# A helical minibinder against aspartyl-tRNA amidotransferase

The target was a bacterial aspartyl-tRNA amidotransferase, possibly just one domain of it, and the binder was an 83-residue miniprotein. All structures and binding effects described here are model predictions, not experimental findings.

Target sequence: MDIKSTLQSDLKDALRHGEETRKSTLRMALSTIKLAEVEKGAQMDEAAYMAIIQKEIKARRESIADAEKANRPELIKQAEEEIAILQGYLPVALSQEELENLAKVAISEVGAASIREMGQVMKLLMPRLQGRATGDQASQVVRKLLQ

Starting design: DEELSFEEQVEAVEEIAEEMLQIAYEQFRRQVRRALARAGGKELREDIEFLRRRFEREVRRILKQLPKALANLRRRALRRARQ

Structure prediction before any mutation:
């Protein structure tokens, strides 16, 4: 089953079992996908579905960062739960070693010697992650390697 | 694919946007209720303000997507009418 079909099935299960956070998270993810498909005029591939789920995760991570700055840790609990739910629809995460290897390849292909070329490296690297690491994770690794 | 007319596609976009806004509001309302149960005074005001900003960000995201989707539908409909 593809990501969209799995989300639809899991939403039915969440409704049946009264799982409120899971329900709202899956409803929003599905609605975002449906809106993108209407905008495109066609169904999307798995890579596009994964990109949408990654954007949903990013938005919640931004809320967590804001809550941490405000010293309101109780306000992060639901966002963390939502992230965990969404991560279940993405492929298994790259290990640190795997991510570092992909970053080294991208750096070598760009010929990057410094942080000034970070954007070029990231432009090449991001599509290769295929949802197995976030942009933040990848940028941290690239920054470390370019030091 | 001519399964839906332009008017039906616009209605679908509107229904999807309403669903997204409803989800965002339900989440905001639930979080406000949790804050009321947990805190009072200054801490409550700060929590409500944080939750309001999160809600506004989510609504802004949804509203940015809506005109883009509708404009694309209109462009496709106009192209089909010329053929």
């Amino acid at each position: 089953m593809d990501i969209k079909s799995t989300l639809q099935s899991d939403l039915k299960d969440a409704l049946r079992h009264g799982e409120e956070t899971r329900k709202s998270t899956l409803r929003m993810a599905l609605s975002t996908i449906k809106l993108a498909e209407v905008e495109k005029g066609a169904q999307m591939d798995e890579a596009a579905y994964m990109a949408i789920i990654q954007k949903e995760i990013k938005a919640r991570r931004e809320s967590i960062a804001d809550a941490e700055k405000a010293n309101r840790p109780e306000l992060i609990k639901q966002a963390e739960e939502e992230i965990a739910i969404l991560q279940g629809y993405l492929p298994v995460a790259l290990s640190q070693e795997e991510l570092e290897n992909l970053a080294k390849v991208a750096i070598s292909e760009v010929g990057a010697a410094s942080i000034r070329e970070m954007g070029q490296v990231m432009k090449l690297l991001m599509p290769r992650l295929q949802g197995r690491a976030t942009g933040d994770q990848a940028s941290q690794v690239v920054r470390k390697l370019l030091q | 694919d001519e399964e839906l007319s332009f008017e039906e596609q616009v209605e679908a976009v509107e229904e999807i946007a309403e669903e997204m806004l409803q989800i965002a509001y339900e989440q905001f309302r639930r979080q406000v209720r949790r804050a009321l149960a947990r805190a009072g005074g200054k801490e409550l005001r700060e929590d409500i303000e944080f939750l309001r900003r999160r809600f506004e960000r989510e609504v802004r995201r949804i509203l940015k997507q809506l005109p883009k989707a509708l404009a694309n539908l209109r462009r496709r409909a106009l192209r089909r009418a010329r053929q």

The starting design laid two helices across a largely helical surface. On helix 1, Val13, Ile16, Met20 and Ile23 covered a strip including the target's Met28, Ser31, Leu35 and Val38. On helix 2, Phe50 rested against the target's Asp66, Ala67 and Leu75, with salt bridges on either side.

Each mutant was compared with the parent sequence, meaning the best design up to that point. Swaps always refer to binder positions.

## Nonpolar contacts and their charged rim

I16K/R30F/F50N had a strongly negative predicted effect. In the parent, Ile16 lay against the target's Ser31, Lys34 and Leu35, Arg30 paired with target Glu20, and Phe50 covered the patch around target Leu75. The mutant could not be placed reliably, so its contacts are unknown. Making a nonpolar contact polar on each helix plausibly cost too much.

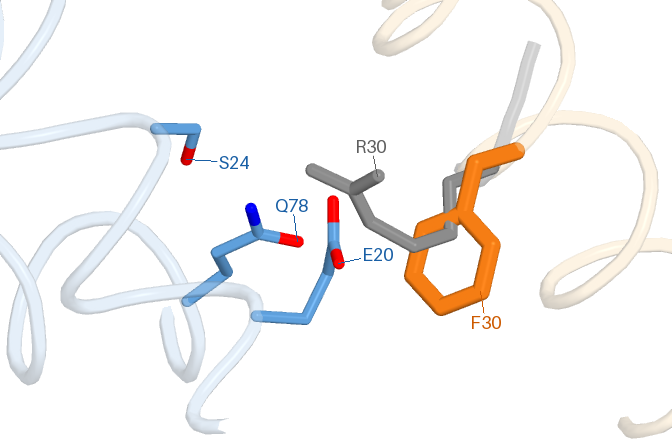
R30F, laid onto the earlier design's pose, near target Glu20, Ser24 and Gln78, with the old side chain gray, the new one orange and target residues blue. These views use one predicted model apiece and draw its polar contacts as dashes; some don't hold up in repeat predictions, and the text doesn't count them.

For R30H/D47W, the predicted effect was neutral. His30 replaced the salt bridge to target Glu20 with a hydrogen bond, and Trp47 leaned against target Arg72 instead of pairing with its charge. The binder's Gln31 and Leu51 gained contact with target Leu75, perhaps offsetting the lost salt bridges.

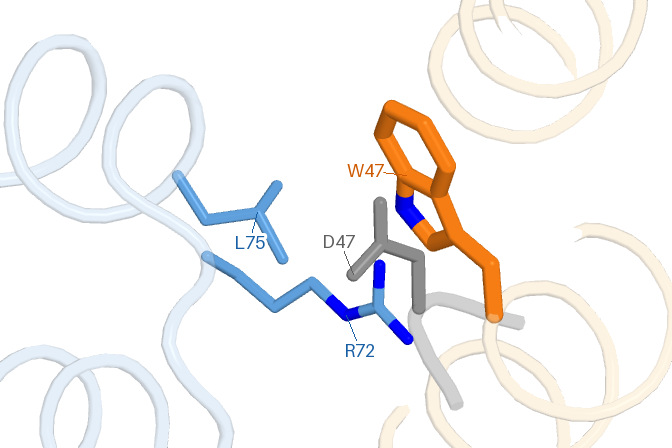
D47W beside target Arg72 and Leu75.

I16W/N72Y also made no appreciable difference to the prediction. Trp16 kept contact with target Ser31 and Leu35 but not Lys34, while Tyr72 stayed against target Glu39 without the asparagine's hydrogen bond. The larger rings seemed to fit without adding anything.

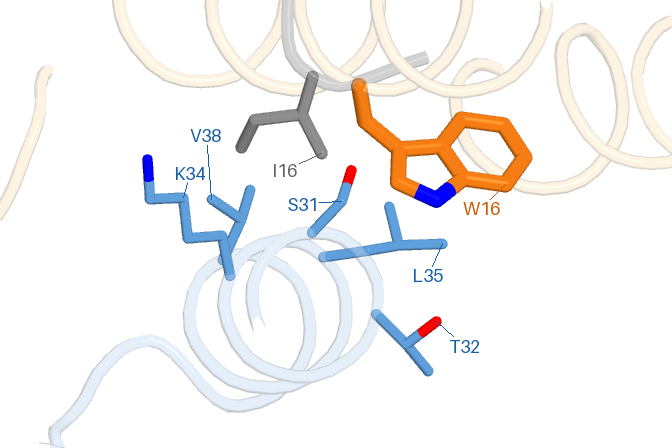
I16W among target Ser31, Thr32, Lys34, Leu35 and Val38.

The predicted effect of R54Q/N72T was positive, and this mutant became the parent. Gln54 gave up the salt bridge to target Glu82 and only grazed target Ser63 and Leu75. Thr72 preserved the hydrogen bond to target Glu39. Meanwhile, the binder's Gln31 and Leu51 met target Leu75, and Phe50 reached target Arg72. Closer seating may have helped, although the same Leu75 contacts had appeared in R30H/D47W without a benefit.

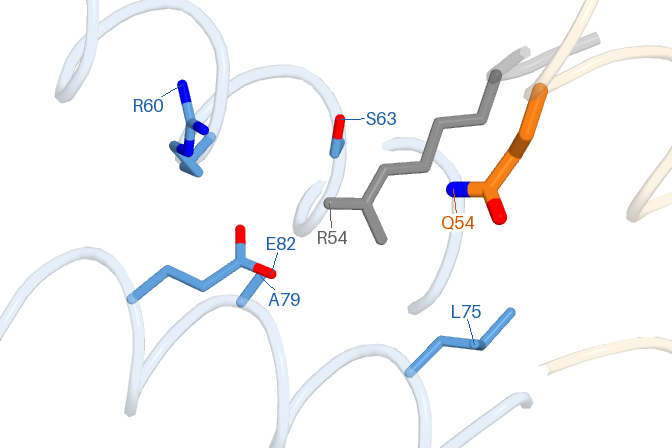
R54Q with target Arg60, Ser63, Leu75, Ala79 and Glu82.

R30F/F50V/A77E had a positive predicted effect and was carried forward as the next parent. Phe30 touched target Glu20 without a salt bridge. Val50 retained target Asp66, Ala67 and Leu75 while releasing Ala70 and Arg72, and the binder's Glu43 and Glu46 settled against that arginine. Position 77 made no lasting contact before or after. A compact nonpolar side chain may suit position 50, though no swap was isolated. The result also suggested that R30F alone had not caused the loss with I16K/R30F/F50N.

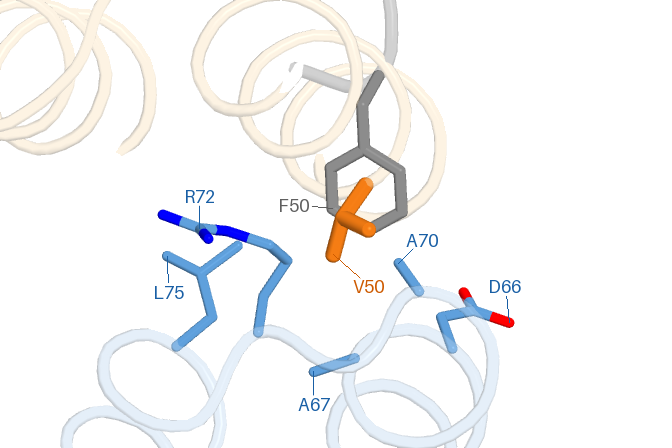
F50V facing target Asp66, Ala67, Ala70, Arg72 and Leu75.

## The Met28 strip and the Arg72 loop of the target

M20L/R38G gave a negative predicted effect. Leu20 still met target Met28 and Ser31 but lacked methionine's contact with Thr32. Gly38 lost the contact with target Glu74, and removing a like charge near target Arg72 evidently did not compensate. Glycine may also have loosened the end of helix 1.

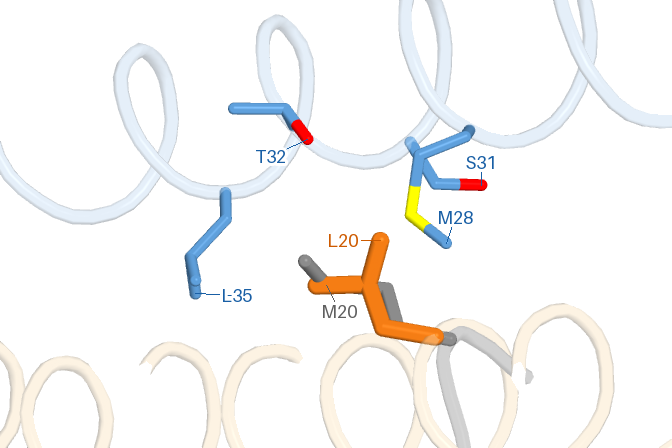
M20L against target Met28, Ser31, Thr32 and Leu35.

With Q31L/E43G/D47G, predicted binding was essentially unchanged. Leu31 touched target Gln78 as the glutamine had. Both glycines abandoned salt bridges to target Arg72, though Gly43 formed a backbone hydrogen bond to it. Exposed ion pairs compete with water, which may explain why these were dispensable.

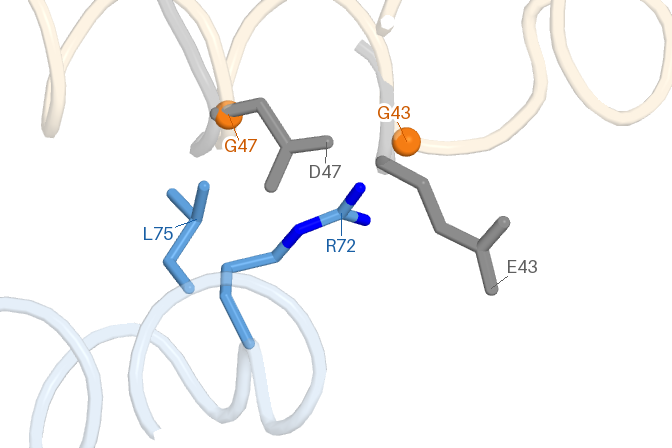
D47G and E43G near target Arg72 and Leu75.

The predicted effect of E19R/A24K/L51F was strongly negative. Arg19, like the glutamate, made only faint contact. Lys24 pressed against target Met28, which alanine had merely brushed, and brought a positive charge near target Arg60. Phe51 remained on target Leu75. The binder's Ile23 lost target Ser24 and Met28, and its Glu26 lost the salt bridge to target Arg27, suggesting that bulk or repulsion had shifted helix 1.

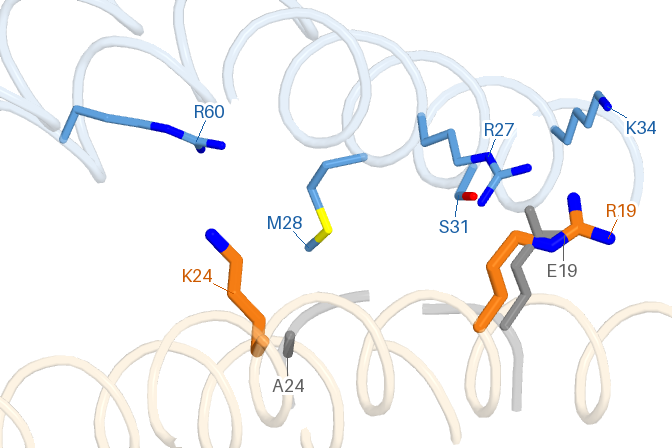
E19R and A24K with target Arg27, Met28, Ser31, Lys34 and Arg60.

## The edges of the interface

E15A/K68R was neutral in its predicted effect. Position 15 stayed clear of the target, while Arg68 turned a glancing contact with target Glu39 into a salt bridge. An extra ion pair at this edge apparently counted for little.

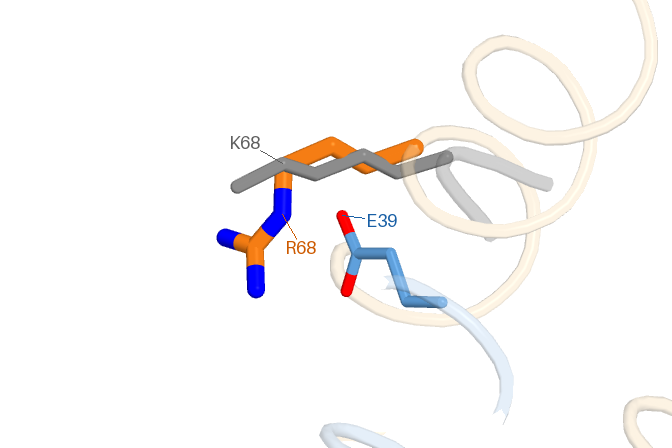
K68R next to target Glu39.

For Q9R/R38I/R57F, the predicted effect was negative. Arg9 made fuller contact with target Val38, but the binder's Val13 lost it. Ile38 no longer reached target Glu74. Phe57 lay against target Glu62 and Ser63, where arginine had formed salt bridges to Glu62 and Asp66. An uncharged ring was probably a poor partner for this acidic pair.

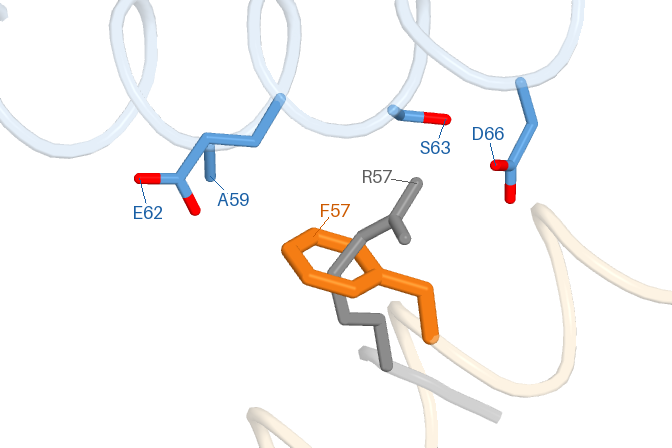
R57F by target Ala59, Glu62, Ser63 and Asp66.

A12V/A39K/E46M likewise had a negative predicted effect. Val12 made less contact with target Val38 than alanine had, and Met46 kept the glutamate's contact with target Arg72. Lys39, replacing an alanine at the fringe, gained a salt bridge to target Glu74 but put its charge beside Arg72. Either that repulsion or a poorer fit at position 12 could have been responsible.

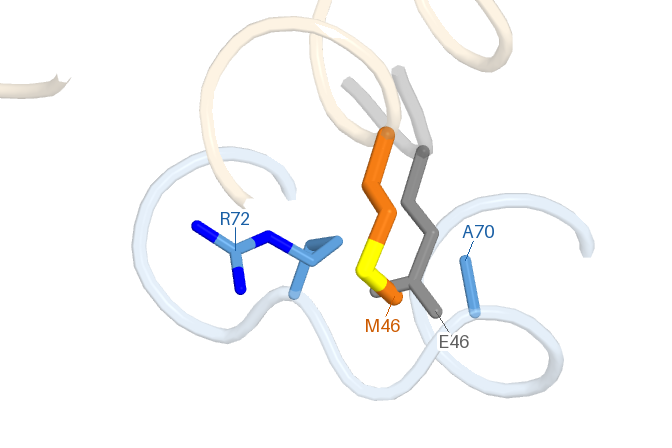
E46M near target Ala70 and Arg72.

A39F/E46A left the prediction about where it was. Phe39 found no stable partner, Ala46 still touched target Arg72, and the binder's Arg38 slipped off target Glu74. Neither the acid at position 46 nor that Glu74 contact appeared essential.

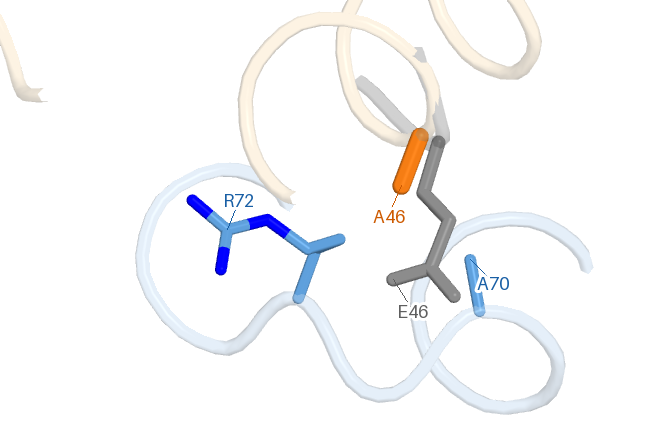
E46A near target Ala70 and Arg72.

## The middle of the site and its flanks

The predicted effect of A24W/R53Y was negative. Both positions had only skimmed the target; now Trp24 lay against target Met28 and Arg60, and Tyr53 against target Asp66. Contacts along helix 2 rearranged, with Val50 losing target Ala67. Together with the A24K mutant, this hinted that position 24 had little spare room.

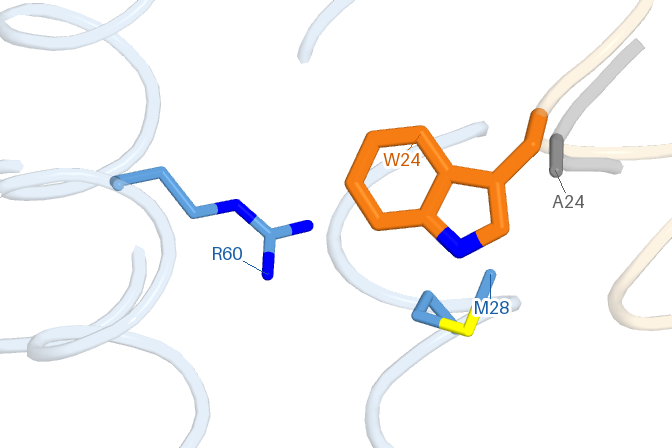
A24W with target Met28 and Arg60.

D1S/A39Q/D47S had no clear predicted effect. Position 1 remained away from the target. Gln39 gained a hydrogen bond to target Glu74, and Ser47 traded the salt bridge to target Arg72 for hydrogen bonds to Arg72 and Glu74. Neutral polar groups seemed to serve about as well here.

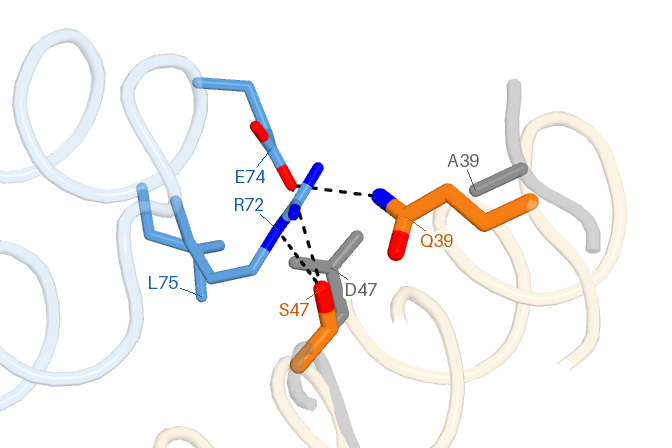
D47S and A39Q around target Arg72, Glu74 and Leu75.

V50W/A69H produced a negative predicted effect. Trp50 kept target Ala67 and Leu75 but lost Asp66, and the binder's Gln54 left target Ser63. His69 added contact with target Leu35 and a hydrogen bond to Glu39, which alanine had simply touched. Tryptophan may have been too large for the patch valine occupied, although the histidine could have contributed.

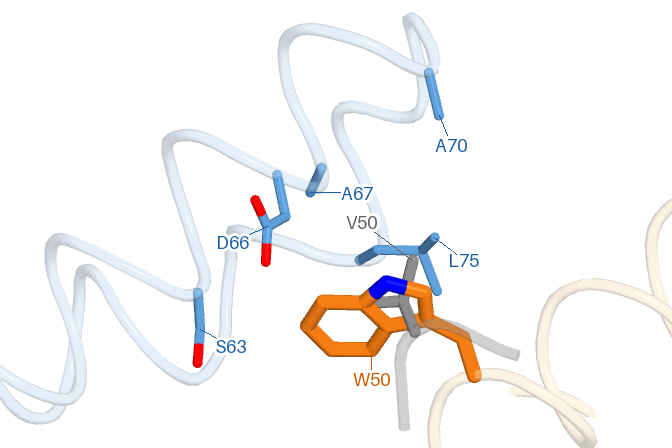
V50W facing target Ser63, Asp66, Ala67, Ala70 and Leu75.

For E19K/Q65I, the predicted effect was negligible. Lys19 stayed marginal to target Arg27 and Ser31, and Ile65 took over the glutamine's contact with target Leu35. Since charge reversal at position 19 was tolerated, the loss with E19R/A24K/L51F more likely came from the other swaps.

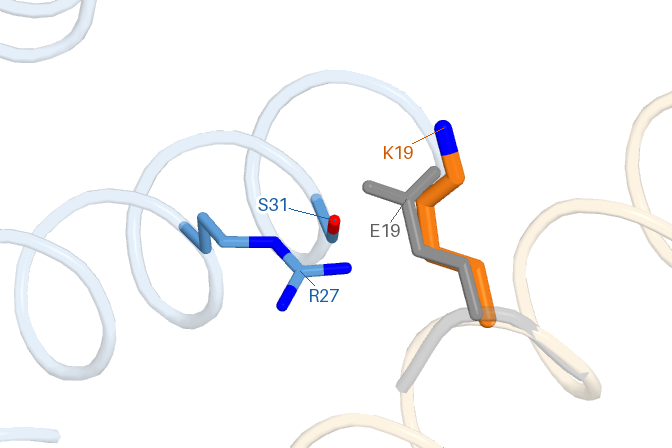
E19K near target Arg27 and Ser31.

R57Y/K68Q/R76Y was negative in its predicted effect. Tyr57 offered a hydrogen bond to target Glu62 in place of salt bridges to Glu62 and Asp66. Position 68 stayed peripheral. Arg76 had hydrogen-bonded to the backbone of target Val38, Glu39 and Lys40, whereas Tyr76 only brushed Glu39. Arginine can donate to several oxygens at once, an ability probably missed at one or both sites.

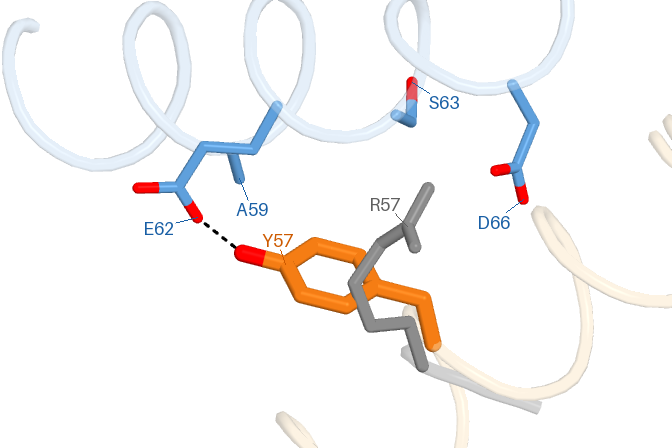
R57Y by target Ala59, Glu62, Ser63 and Asp66.

## The target's Leu35 and Leu75 patches

The predicted effect of I16F/I23T was neutral. Phe16 exchanged target Ser31 for Val38 while keeping Lys34 and Leu35, and the binder's Glu19 picked up a hydrogen bond to that serine. Thr23, branched like isoleucine, held the same contacts with target Ser24, Arg27 and Met28. The strip seemed to accept varied shapes so long as it stayed covered.

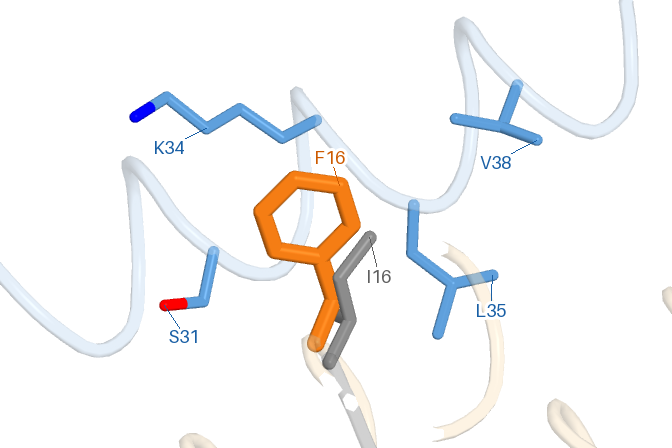
I16F among target Ser31, Lys34, Leu35 and Val38.

E26N/L51R had a strongly negative predicted effect. Asn26 lost the salt bridge to target Arg27, and Arg51 brought a charge to target Leu75, where leucine had been a nonpolar partner. The binder's Ile23 and Phe30 lost target Ser24 and Glu20, respectively. Like E19R/A24K/L51F, this mutant both replaced Leu51 and broke the Arg27 salt bridge, so the two possible causes could not be separated.

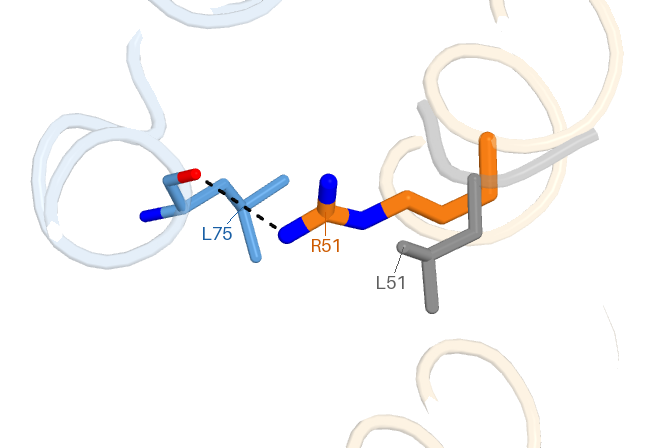
L51R against target Leu75.

## What the target wants from a binder

The best design overall was the starting sequence with R30F/F50V/R54Q/N72T/A77E, and its interface was modelled with confidence.

Final design: DEELSFEEQVEAVEEIAEEMLQIAYEQFRFQVRRALARAGGKELREDIEVLRRQFEREVRRILKQLPKALATLRRRELRRARQ

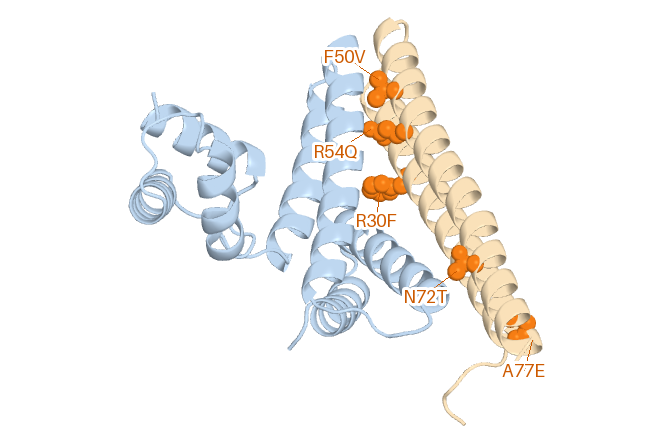
The whole final complex, with the target pale blue, the binder pale orange and side chains that differ from the start as orange spheres.

The predictions favored a mostly nonpolar helix 1 face, with binder positions 13, 16, 20 and 23 covering the target from Ser24 to Val38. Position 16 accepted isoleucine or an aromatic ring, position 23 accepted threonine, and methionine remained the safer choice at 20. On helix 2, they favored moderately sized nonpolar residues, Val50 and Leu51, against target Leu75, along with the neutral pair Gln54 and Thr72.

The charges that looked worth keeping were the binder's Glu26 opposite target Arg27, Arg57 opposite target Glu62 and Asp66, and Arg76 against the backbone of target residues 38 to 40. Both mutants lacking the binder's Arg38 also fared worse, though its contacts did not clearly explain why. By contrast, the acids facing target Arg72 were replaceable, and added salt bridges at the rim brought no evident gain.

The predictions argued against bulk at binder position 24, lysine at 16, asparagine or tryptophan at 50, phenylalanine or arginine at 51, and aromatic rings at 57. Every mutant combined swaps, so each of these preferences remains an inference.